# Designing a minibinder against Thermovirga RsfS

The target is the ribosomal silencing factor RsfS from Thermovirga.

Target sequence: MSITENSEVSRIVSTLIDKQGEDLVVIDLSSKSYLADFFVLATANSDVHKDTLVEYTKDLLEEMGMTYRVEGESTSNWVLIDAGIIVVHIFSRQGRDFYRLENLWSSCPIHHFSDPV

Starting minibinder: SRERLREELRELKAAYKELLQQLMSRIREEASKGGEGEDVVEAWLDPVKPLARYFRRREREIERRIREERQ

Binding was never measured: every structure and outcome here is a computational prediction.

## The surface around target L35 and D82

The first candidate put L19E, F55V and R57M into the starting design, and the modelled interaction got much weaker. No reliable bound arrangement emerged. Binder L19 had rested on target L104, F55 on target L35 and W105, and R57 had formed salt bridges with target E71 and D82. Losing hydrophobic bulk or charge pairing could explain this, but the effects could not be separated. The starting design remained the template, the best design so far and the basis for the next candidate.

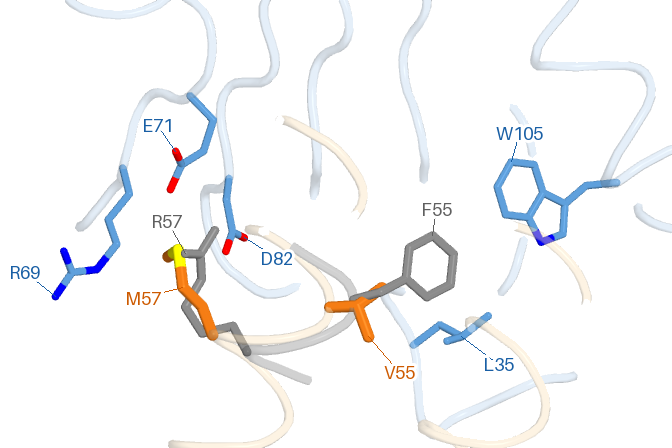
R57M and F55V near target L35, E71, D82 and W105, with old side chains in gray, new ones in orange and target residues in blue. Here and below, any dashes link polar atoms that lie close in one sampled model; the description keeps to bonds found in a majority of the models.

With E30V, P50R and R58Y, the predicted interaction again weakened sharply, leaving no trustworthy placement. Binder E30 had touched target F98, and P50 had lain against target E71 and G72. Binder R58 had paired with target D82 and hydrogen-bonded to the backbone at L35 and G84. Tyrosine cannot supply that positive charge, which is one possible cause.

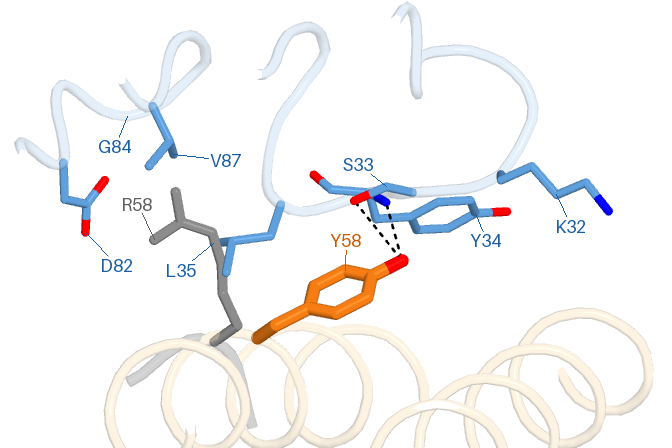
R58Y beside target L35, D82 and G84.

## Near target F98 and L104

Combining E8V, I27S and W44M weakened the modelled interaction. Binder V8 still touched target Y34. M44 kept the tryptophan's contacts with target Q94, F98 and Y99 and also reached N77 and G95. The small, polar S27, however, only grazed target F98, making lost hydrophobic cover there a plausible cause.

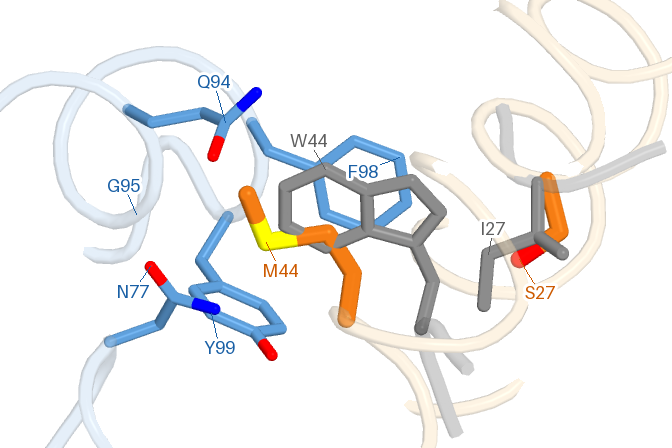
W44M and I27S with target N77, Q94, G95, F98 and Y99.

E18R left the predicted interaction essentially unchanged and was not kept. Neither side chain made lasting contact with the target, which may be why reversing the charge mattered little. Elsewhere, binder R58 lost its salt bridge to target D82 amid other contact shifts, so that pairing may not be indispensable.

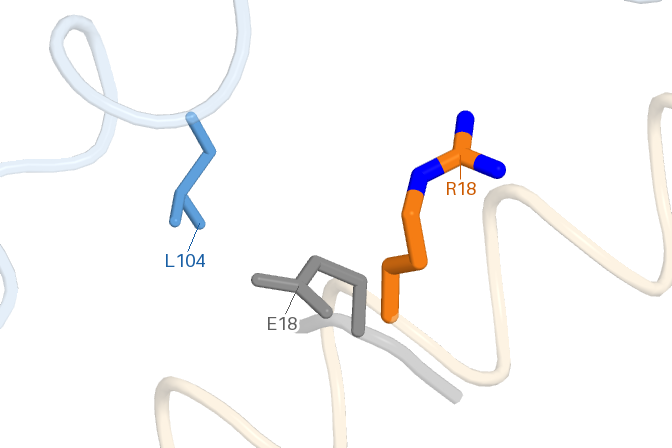
E18R near target L104.

## The hydrophobic patches at target L35 and F98

Y16H, R26L and Y54F together strengthened the modelled interaction, and this candidate became the template. Position 16, on the binder's first helix, stayed clear of the target. Farther along, R26L gave up a hydrogen bond to the backbone of target F98, but the leucine lay against both F98 and Y99. On the second helix, F54 lost the tyrosine's hydrogen bond to the target L35 backbone while staying nestled among L35, F39, L80, D82 and V87. These largely nonpolar surroundings may favor nonpolar side chains, though no substitution could be credited individually.

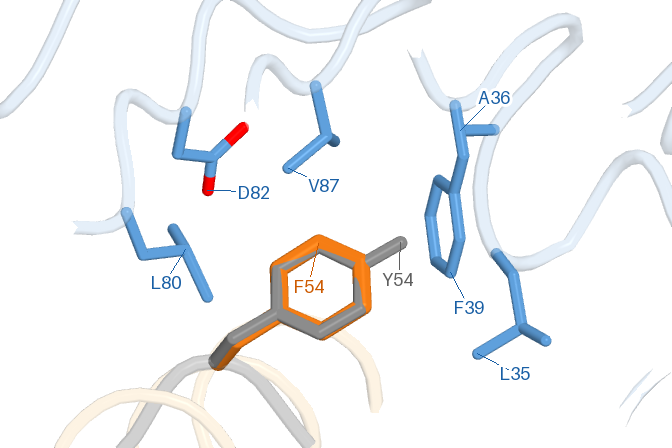
Y54F among target L35, F39, L80, D82 and V87.

The next candidate carried L26Q, L51Q and F55L, and its predicted interaction was far weaker. Each position lost a partner: binder Q26 kept target F98 but not Y99, Q51 kept target W78 but not L80, and L55 kept target L35 but not W105. Polar amides and a smaller side chain probably covered these hydrophobic surfaces less well.

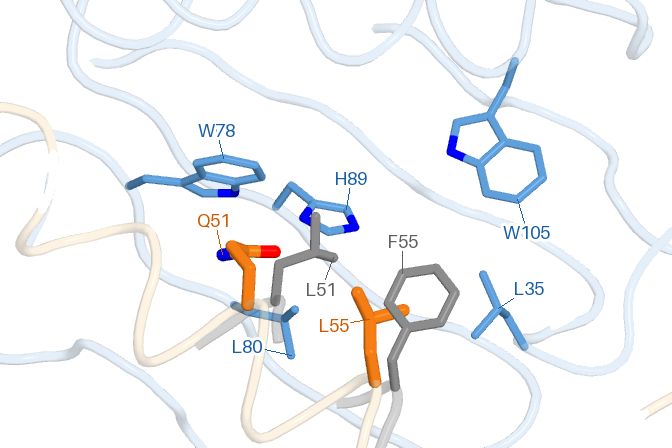
L51Q and F55L with target L35, W78, L80 and W105.

L12F, R57E and R58I also made the modelled interaction much weaker, with no convincing complex to inspect. Binder L12 had fitted against target Y34 and L35, where phenylalanine might be crowded. Replacing both arginines removed the partners of target E71 and D82, and E57 would put a negative charge beside those acids. Repulsion is a reasonable but unproven explanation.

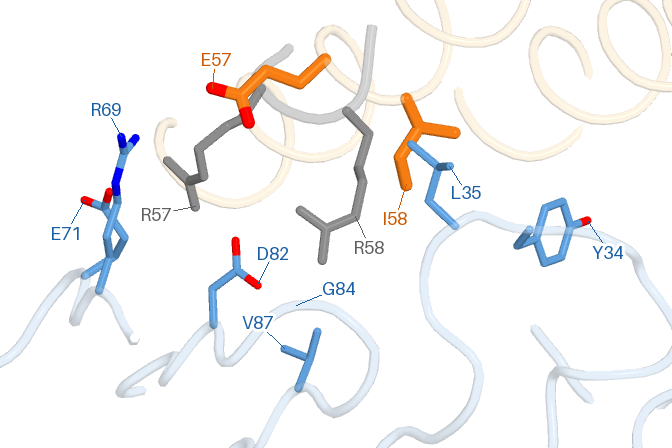
R58I and R57E near target L35, R69, E71 and D82.

I27G alone weakened the predicted interaction greatly. The isoleucine had pressed against target F98, which glycine hardly reached, and binder V48 also lost contact with target Y99. Glycine tends to destabilize helices as well. Together with the earlier serine variant, this suggested that position 27 needs a substantial hydrophobic side chain.

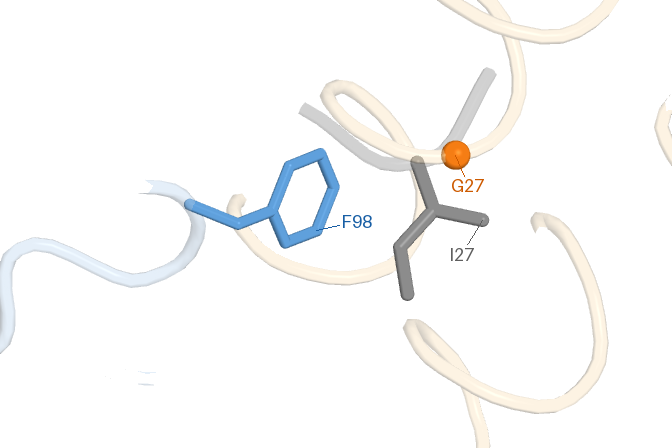
I27G next to target F98.

## Around target Y34, E71 and W105

After E8Q, the modelled interaction held steady, as did the template. Binder E8 had leaned on target Y34, and glutamine only brushed it. Neither the charge nor a close fit seemed important here.

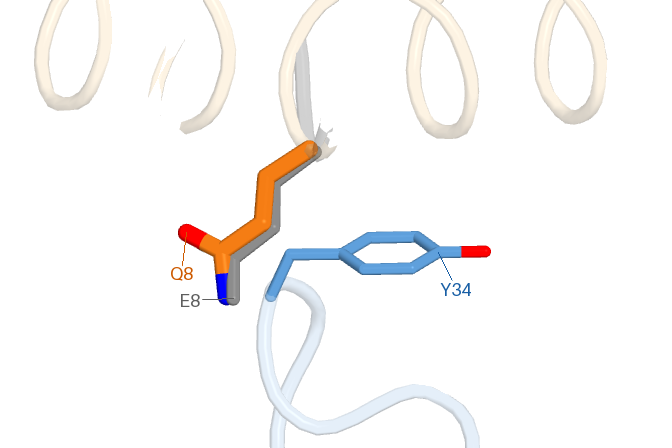
E8Q beside target Y34.

E30K, P50G and A52S made little difference to the predicted interaction and were set aside. Binder K30 touched target F98 as the glutamate had, perhaps because both offer a hydrocarbon stem. G50 nearly lost the proline's contact with target E71, and position 52 stayed off the interface. Binder W44 and P47 gained contacts, which may have offset any losses.

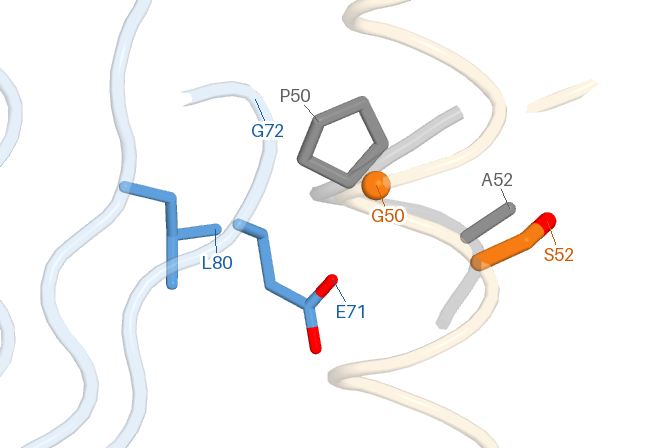
P50G and A52S near target E71, G72 and L80.

With A15L, the modelled interaction grew stronger, and the template took on this substitution. The alanine, on the first helix, had made no consistent target contact, whereas leucine reached target K32 and W105. Binder L19 also picked up W105, although L12 lost target L35. The longer side chain probably filled unused space between the lysine's stem and the tryptophan ring.

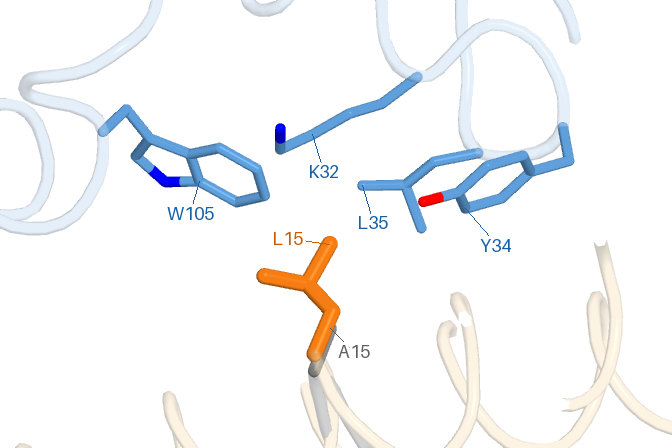
A15L with target K32, Y34, L35 and W105.

## From target Y99 to Y34

W44L produced a predicted interaction comparable to the template's and was not adopted. The leucine gave up side-chain contacts with target Q94 and Y99 but kept F98 and the backbone hydrogen bond to Y99. Meanwhile, binder P50 reached target L80, and F55 reached W105. The large ring at the start of the second helix therefore looked replaceable.

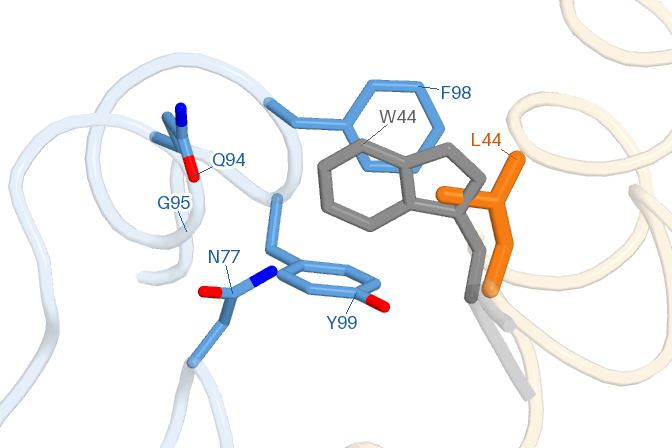
W44L with target Q94, F98 and Y99.

Tried on the current template, E8Q again left the modelled interaction about the same. This time glutamine sat against target Y34 just as glutamate did, reinforcing the impression that charge matters little here.

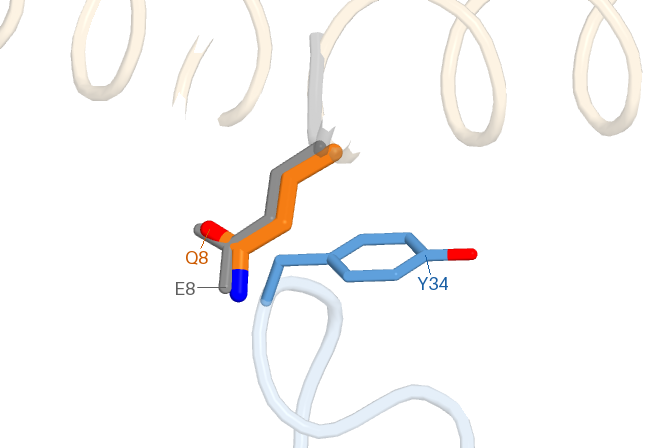
E8Q and target Y34.

Grouping E8Q with Q22I and P50G brought no clear change in the predicted interaction either. Binder Q8 stayed on target Y34, I22 took over the glutamine's contact with target L104, and G50 scarcely met target E71. Binder L26 and V48 lost target Y99, while L12 and W44 gained contacts. Extra hydrophobicity at position 22 gave no evident benefit in this combination.

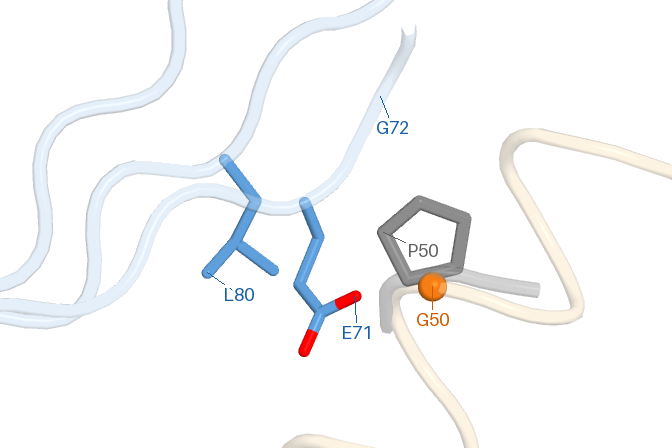
P50G near target E71, G72 and L80.

The modelled interaction was similarly unmoved by I62L, so the template stood. Late in the second helix, leucine settled against target Y34, which isoleucine had only skimmed. A closer contact did not by itself bring a predicted gain.

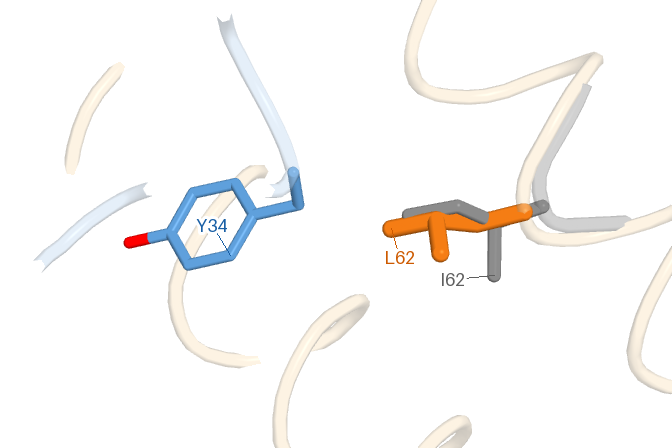
I62L beside target Y34.

E11Y, W44Y and V48F gave a weaker predicted interaction. Binder Y11 only grazed target K32 and Y34, whereas glutamate had rested on Y34. Y44 kept target F98 and Y99, including the backbone hydrogen bond, but lost Q94. F48 lost the valine's hold on target Y99 and found no other steady partner. The added rings may have fitted poorly, though none was tested alone.

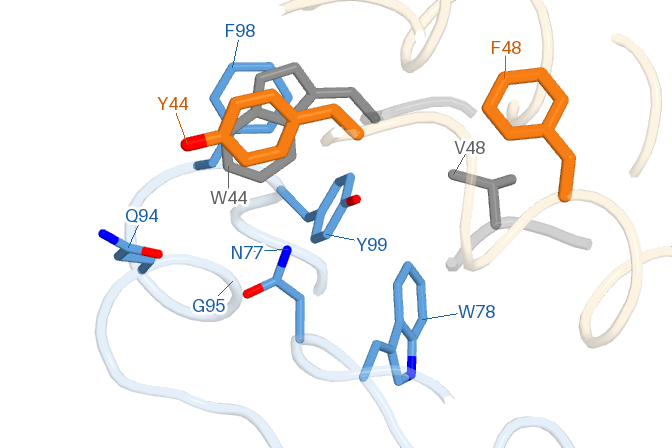
W44Y and V48F near target Q94, F98 and Y99.

## What RsfS wants from a binder

The best design carried A15L, Y16H, R26L and Y54F. Its modelled interaction was much stronger than the starting design's, and its interface was predicted with confidence.

Final sequence: SRERLREELRELKALHKELLQQLMSLIREEASKGGEGEDVVEAWLDPVKPLARFFRRREREIERRIREERQ

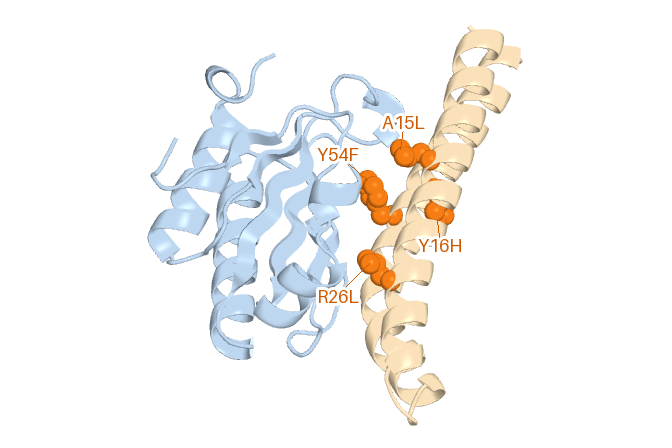
The final complex, with the target in pale blue, the binder in pale orange and the side chains that differ from the start as orange spheres.

The predictions favor hydrophobic side chains that fit the target's nonpolar patches. The clearest evidence came from single substitutions in the binder: leucine improved on alanine at 15, facing target K32 and W105, and isoleucine far outdid glycine at 27, facing target F98. Grouped substitutions also support binder L26 on target F98 and Y99, L19 on L104 and W105, L51 on W78, and F54 and F55 around L35.

Opposite target E71 and D82, the predictions favor keeping binder R57 and R58, although neither was changed alone. Binder position 44 accepted tryptophan or leucine, with its backbone hydrogen bond to target Y99 intact. Positions 8, 18 and 62 tolerated the single changes tried, and 22, 30, 50 and 52 tolerated changes in combination.

The models argue most directly against stripping away the side chain at binder position 27. More tentatively, they discourage polar residues at 19 and 51, smaller ones at 55, an acid at 57, and aromatic rings at 11, 12 and 48.